# Mutating a minibinder against superoxide dismutase

The binder covers a helical stretch of the target and the strands and loops beside it, a surface that mixes nonpolar and charged side chains. The target is a superoxide dismutase from Bacteroidota, possibly just one domain of it.

Target sequence: MKIIAIDRIMPSASDERIREVVIQEAIHTWVLYSNDVIRELYFRKDRPGVVLVLECPSVGDARMLLSSFPLVKAGVIEFDIIPVGYFVPFGTLFSQDLMERLH

Starting binder, 78 residues in three helices: NDDEEEERPNAIALKIHMQQAVIAYLALGIDPGEAQERARDWVAEQYPGYDTSGLHFTAEEAEEFAEEVYEALEEFRR

Co-folded model of the target and the binder:
Amino acid sequence: MKIIAIDRIMPSASDERIREVVIQEAIHTWVLYSNDVIRELYFRKDRPGVVLVLECPSVGDARMLLSSFPLVKAGVIEFDIIPVGYFVPFGTLFSQDLMERLH
Amino acid sequence: NDDEEEERPNAIALKIHMQQAVIAYLALGIDPGEAQERARDWVAEQYPGYDTSGLHFTAEEAEEFAEEVYEALEEFRR
């Protein structure tokens, strides 16, 4: 299932240790991206922050995966987890029945 | 003057973006001084409505950070 994950800074977050954590954060993110767990990664243009697009079996799996991020473990960020699906009318255009008719 | 103090979460997020950009430039082989300058310019360009004036390392901090990045990348690559 496709998951949209949006970070937010925790109100009690301290920035004193970000330098040491952010290097491990970058490597962790690169590993997940290179393994196709993170399908897309974006910076928000409306305010500071990131948007991740994940492919996971469930919301529970997404929560476990995101909880392993170094910045989450350090209490600096949390992710809002938004499970999404295809817009149903658009998905119908690629249905097995329609594709069979086109052949 | 301004009595809105929503800037702390944004300042933290901008610092994270800045440091992640530095890491990316260092991984591309850009030298530490230039990586800092490019990262600062990039953040300011992406977030023009936000105060980014406090997002720089001292020269010593930049070199220490780069050494930490290079060491972590070497270990990751092994």

All structures and binding changes here come from a computer model's assessment of predicted interfaces, not from measurement. Each trial adds mutations to the working design, the best binder so far.

## Trial 1

Binder A13 touches target I9 and P48. On the target helix, binder I23 meets V22, I23, A26 and W30, binder F65 covers R19, V22 and I23, and binder A72 makes only faint contact. Is the A13G, I23M, F65L, A72F variant predicted to match, exceed or fall short of the working design?

Result: It falls far short. M23 loses target W30, L65 keeps only target I23, and G13 makes little contact, although F72 reaches target I23 and I27. Thinner coverage of the helix may be responsible, but no mutation is isolated.

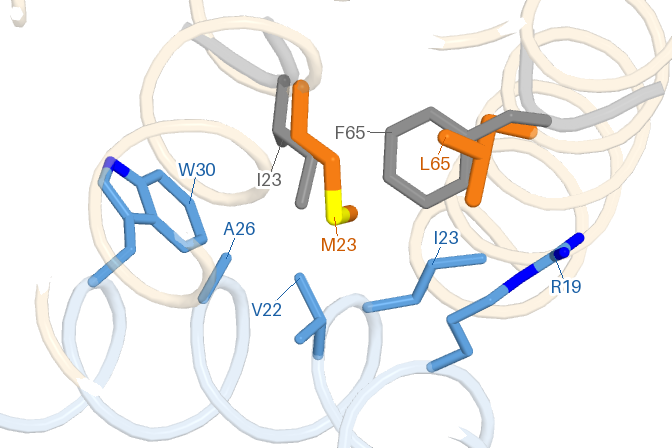
I23M and F65L beside target R19, V22, I23, A26 and W30, with old side chains gray, new ones orange and target residues blue. Each close-up shows one of several predicted models, with close polar atoms joined by dashes; only those that persist from model to model count as bonds in the text.

## Trial 2

Binder Q19 rests against target V22. Does Q19E make the binder less effective in the model?

Result: No, more effective, and Q19E joins the working design. E19 still meets V22, binder I12 gains target S14, and binder K15 loses its salt bridge to target D15. A negative charge near target R19 might help, but the contacts do not explain the gain.

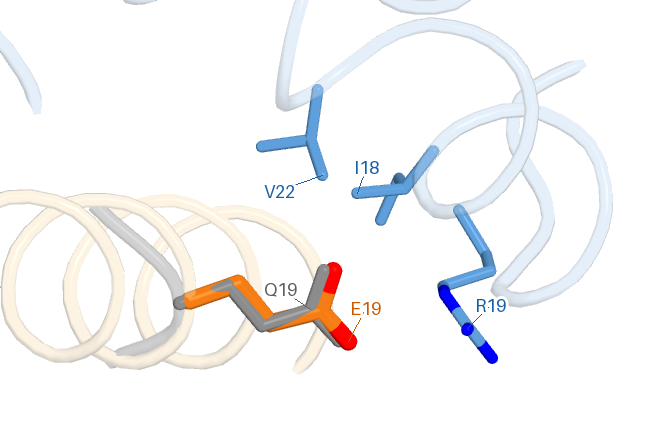
Q19E with target I18, R19 and V22.

## Trial 3

Binder R8 hydrogen-bonds to the backbone of target A13, and binder A27 grazes target W30. Binder E68 pairs with target R19, while binder F76 lies on target I27 and V31. Do R8E, A27S, E68V and F76L give a better predicted binder?

Result: No, a far poorer one. E8 and L76 keep only faint contact, S27 has none that lasts, and V68 trades the salt bridge for target I23. Lost polar anchors could contribute, as could looser packing around target I18.

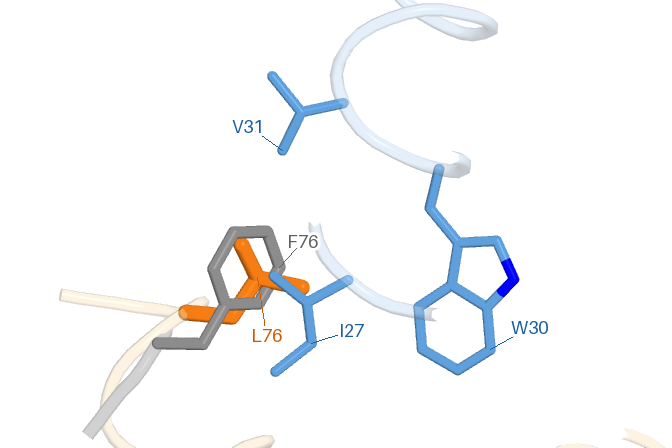
F76L with target I27, W30 and V31.

## Trial 4

The methyl group of binder A13, in the first helix, sits against target I9 and P48. Does A13G alone improve computed binding?

Result: No, it is neither better nor worse, and alanine stays. Glycine scarcely reaches either partner, so the methyl seems dispensable. The loss in trial 1 probably involves the other mutations.

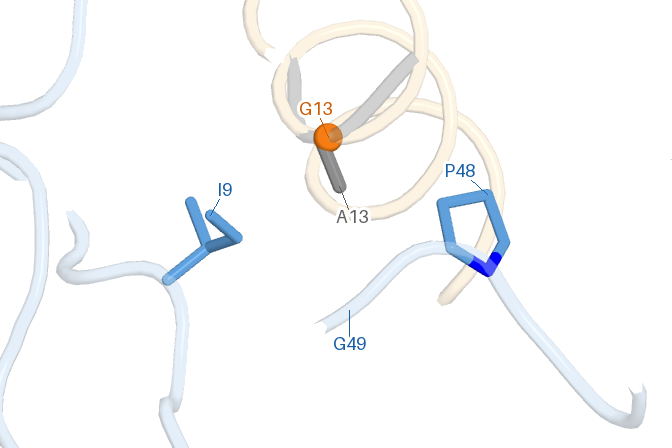
A13G with target I9, P48 and G49.

## Trial 5

Binder I16, also in the first helix, nestles against target I18 and L71. Does I16Y improve predicted recognition of the target?

Result: No, recognition worsens. Y16 keeps both partners, while binder I12 loses target I18. The bulky ring and its hydroxyl probably fit this nonpolar spot poorly.

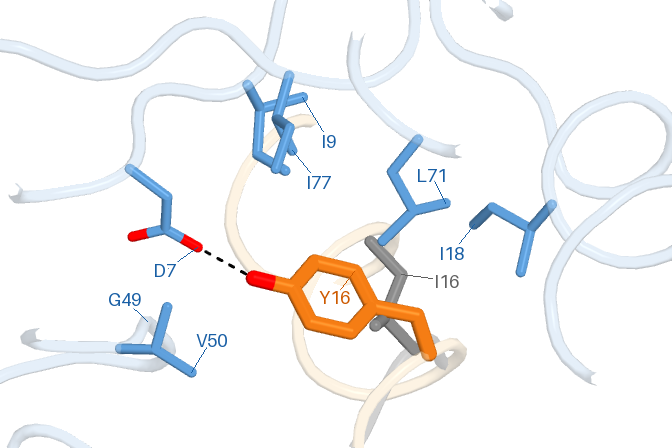
I16Y among target D7, I9, I18, G49, V50, L71 and I77.

## Trial 6

Binder P9, early in the first helix, touches target I9. Does P9E retain, raise or lower modelled binding?

Result: It retains it, and is not adopted. E9 still touches I9, and binder R8 adds a hydrogen bond to the backbone of target M10. The proline ring appears unnecessary.

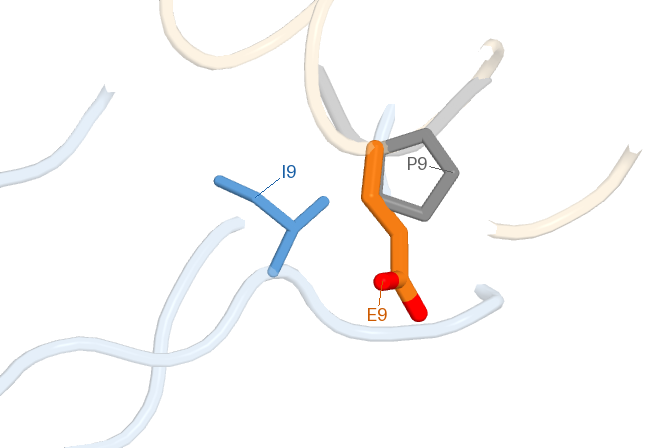
P9E beside target I9.

## Trial 7

Binder H17 lies against target F43, P48 and G49 and hydrogen-bonds to the G49 backbone. Is H17L expected to make the binder less effective?

Result: No, it is equally effective, and histidine stays. L17 keeps only P48, while binder A27 settles onto target W30. Leucine cannot form the side-chain hydrogen bond, so that bond seems to add little.

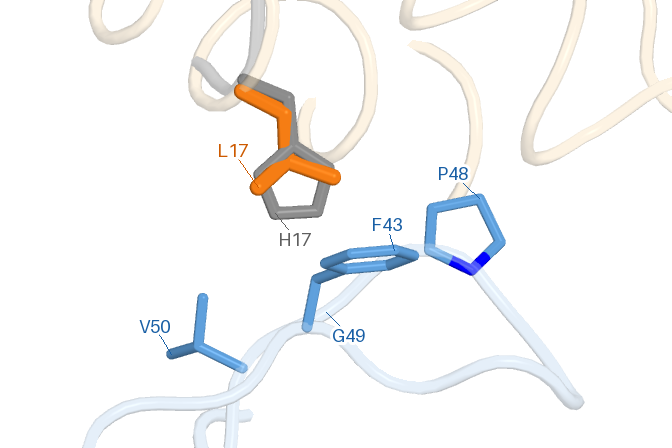
H17L with target F43, P48, G49 and V50.

## Trial 8

Binder I16 contacts target I18 and L71. Is the I16L version a better binder in the prediction?

Result: No, they are on par, and isoleucine stays. L16 holds both partners, although binder I12 and K15 slip off target I18. I12 also loses that contact with tyrosine here, so tyrosine's penalty more likely reflects its size or polarity.

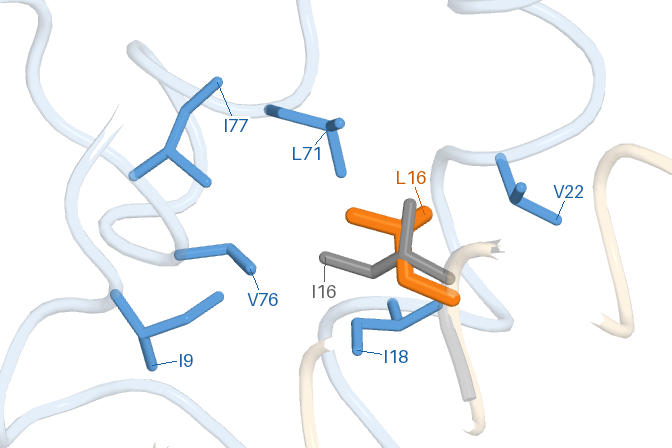
I16L among target I9, I18, V22, L71, V76 and I77.

## Trial 9

Binder P9 touches target I9, and binder H17 meets target F43, P48 and G49. Binder M18 has no lasting contact, and binder Q46 hydrogen-bonds to target K45. Do P9E, H17N, M18Y and Q46N improve predicted binding?

Result: No, it is about the same, and none is kept. E9 holds target I9, N17 only brushes its neighbours, Y18 stays clear, and N46 shifts to target F43. Binder E68 also loses its salt bridge to target R19, so these polar contacts look dispensable here.

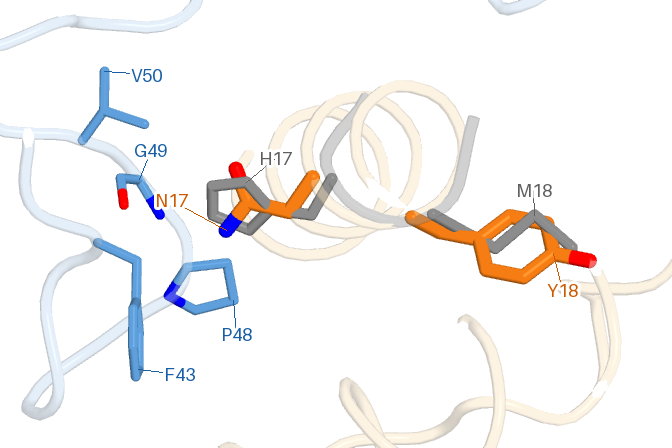
H17N and M18Y with target F43, P48, G49 and V50.

## Trial 10

Binder N10 touches target P48, binder K15 meets target D15 and I18, and binder W42 lies on target F43. Binder Y47, in a loop, covers target R47 and P48 and hydrogen-bonds to the R44 backbone. Do N10Y, K15F, W42V and Y47W improve modelled recognition?

Result: No, it worsens. Y10 adds target R47, F15 keeps its partners, and W47 gains target F43 and a backbone bond to R47. However, V42 hardly reaches F43, and binder H17 loses target P48 and G49. The larger rings may crowd this loop, though the cause is not isolated.

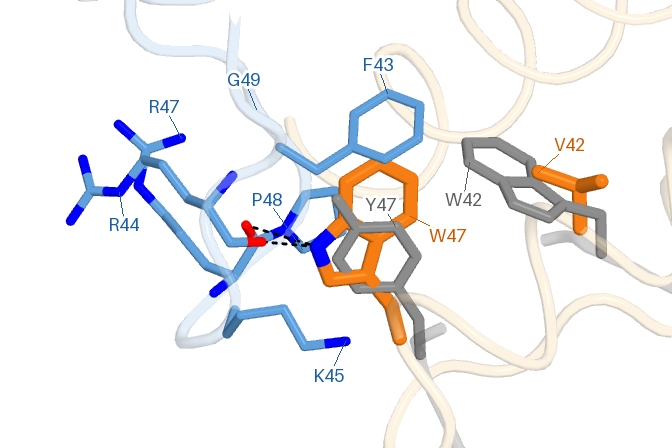
Y47W and W42V with target F43, R44, K45, R47, P48 and G49.

## Trial 11

Binder A13 and L14 both meet target P48, with A13 also touching target I9. Binder F65 covers target R19, V22 and I23, and binder A72 skims the same helix. How does predicted binding compare after A13G, L14V, F65E and A72G?

Result: It falls far short, and the model cannot place the binder reliably, so new contacts are unknown. A charge replacing the F65 ring could spoil nonpolar packing, and the glycines could destabilize the binder's helices.

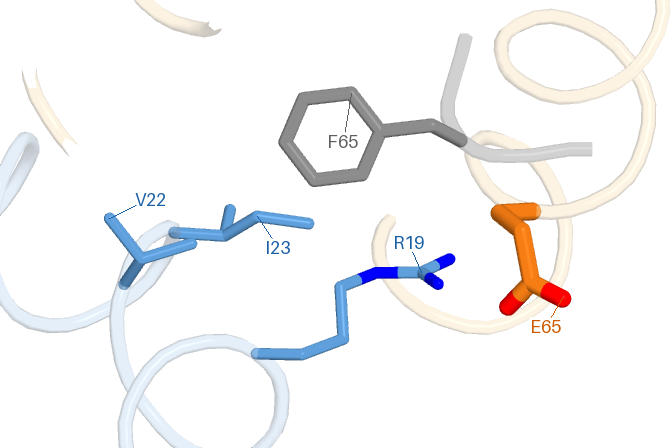
F65E near target R19, V22 and I23, with the variant overlaid on the earlier design's pose.

## Trial 12

Binder I12 meets target I9, A13, S14 and I18, and binder A13 meets target I9 and P48. Binder H17 contacts target F43, P48 and G49, while binder E63 has no stable partner. Do I12F, A13G, H17Y and E63R make the binder less effective in the model?

Result: Yes, far less effective. F12 swaps target I18 for D15, and binder K15 and I16 lose I18 too. Y17 bonds to the backbone of target V50, G13 makes little contact, and R63 stays clear. Since A13G alone is neutral, the new rings may be prying the first helix off I18.

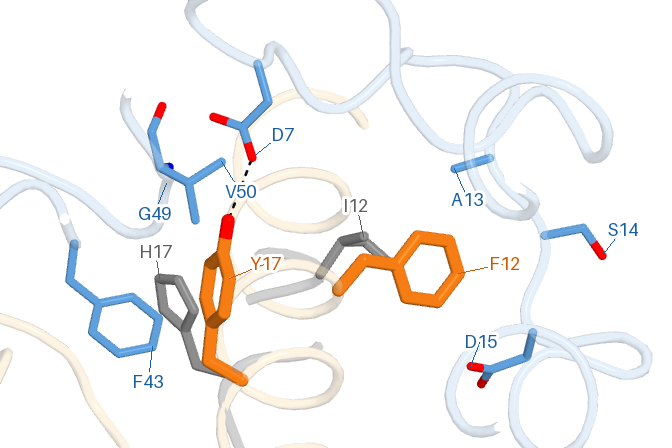
I12F and H17Y with target D7, A13, S14, D15, F43, G49 and V50.

## Trial 13

Binder P9 touches target I9, binder E19 touches target V22, and binder F76 lies on target I27 and V31. Binder Q36 has no regular contact. Do P9E, E19L, Q36F and F76A give a better predicted binder?

Result: Yes, and all four enter the working design. E9 keeps target I9, L19 keeps V22, A76 keeps only I27, and F36 stays off the target. Binder K15 regains its salt bridge to target D15. Leucine plausibly suits the nonpolar V22, but only P9E has been tested alone, and it is neutral.

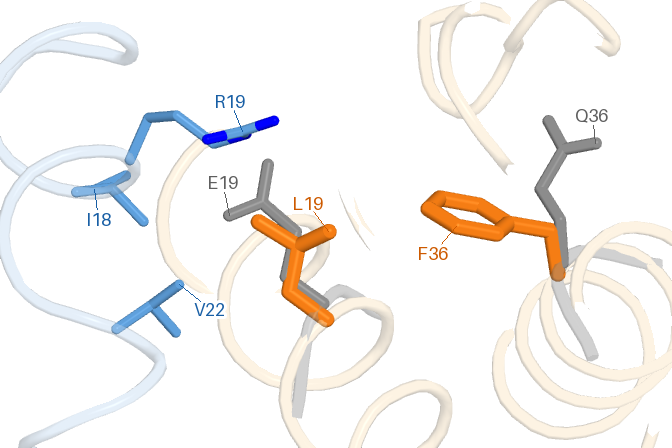
E19L and Q36F with target I18, R19 and V22.

## Trial 14

Binder K15 forms a salt bridge with target D15. Is K15R an improvement in computed binding?

Result: No, it is neither better nor worse, and lysine stays. R15 keeps the bridge and also leans against D15. Either positive side chain appears to serve.

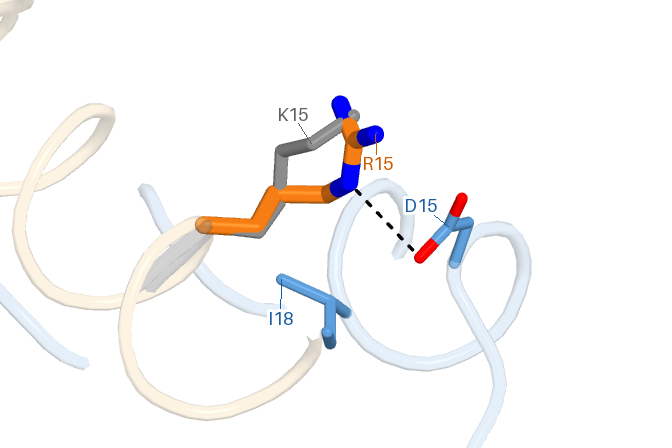
K15R with target D15 and I18.

## Trial 15

Binder R8 bonds to the backbone of target A13, and binder E9 touches target I9. Binder H17 meets target F43, P48 and G49, while binder F65 covers target R19, V22 and I23. Do R8D, E9D, H17Y and F65S improve predicted recognition?

Result: No, it worsens greatly. D9 holds target I9, and Y17 adds hydrogen bonds to target D7 and the V50 backbone. Yet D8 loses contact, S65 only grazes R19, and binder E68 loses its salt bridge. Removing the F65 ring or the R8 anchor may outweigh the new bonds.

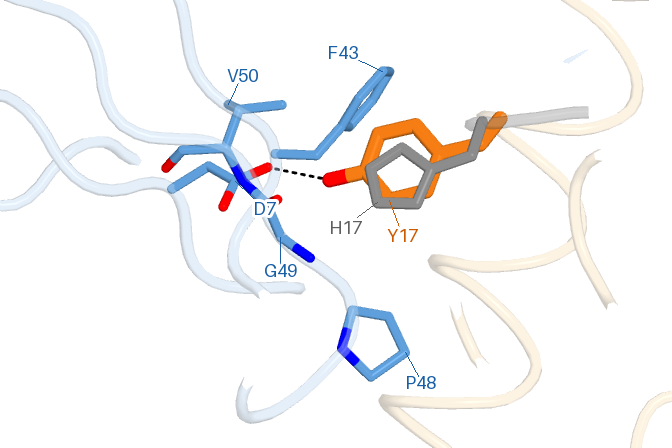
H17Y with target D7, F43, P48, G49 and V50.

## Trial 16

Binder Q20, in the first helix, rests on target A26. Does Q20A retain, exceed or fall short of the working design's predicted binding?

Result: It falls short. A20 merely brushes target V22. Binder I16 moves from target I18 to V22, binder I23 loses target W30, and binder F65 loses V22. Glutamine's length probably helps seat the surrounding residues.

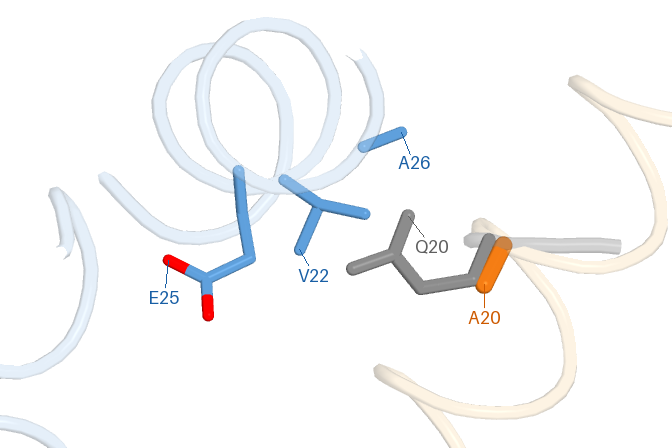
Q20A with target V22, E25 and A26.

## What this target wants from a binder

The best design comes from trial 13 and carries P9E, Q19L (by way of Q19E), Q36F and F76A. Its interface is modelled with confidence, and its predicted binding is far better than the start's.

Final sequence: NDDEEEERENAIALKIHMLQAVIAYLALGIDPGEAFERARDWVAEQYPGYDTSGLHFTAEEAEEFAEEVYEALEEARR

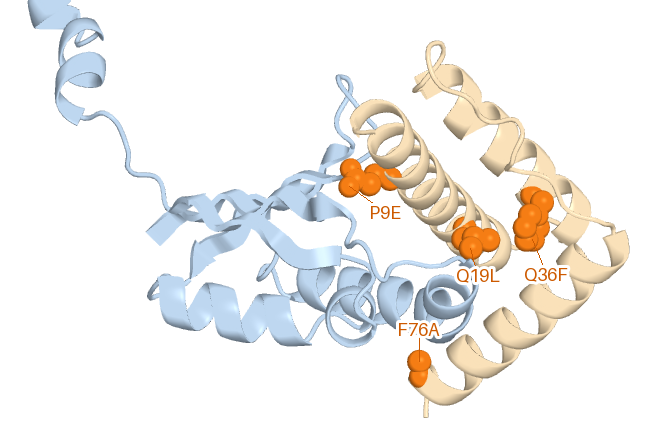
The final complex, with the target pale blue, the binder pale orange and side chains that differ from the start as orange spheres.

The predictions favor nonpolar coverage of the target helix. Binder I12 and I16 meet target I18, and position 16 prefers isoleucine or leucine to tyrosine. Binder L19, I23 and F65 gather around target V22, with Q20 beside them giving reach that alanine lacks. Every variant replacing F65 fares far worse, though always alongside other mutations.

On the neighbouring loop, the best design keeps binder W42 on target F43 and binder Y47 and Y50 on target R47 and P48. At the edge, lysine or arginine at binder position 15 pairs with target D15. Binder positions 9, 13 and 17 tolerate some change, and position 76 can be small.

The predictions argue against tyrosine at 16 and alanine at 20. Less certainly, since the evidence comes from combined mutations, they disfavor an acid at 8, phenylalanine at 12, tyrosine at 17 and loss of the ring at 65.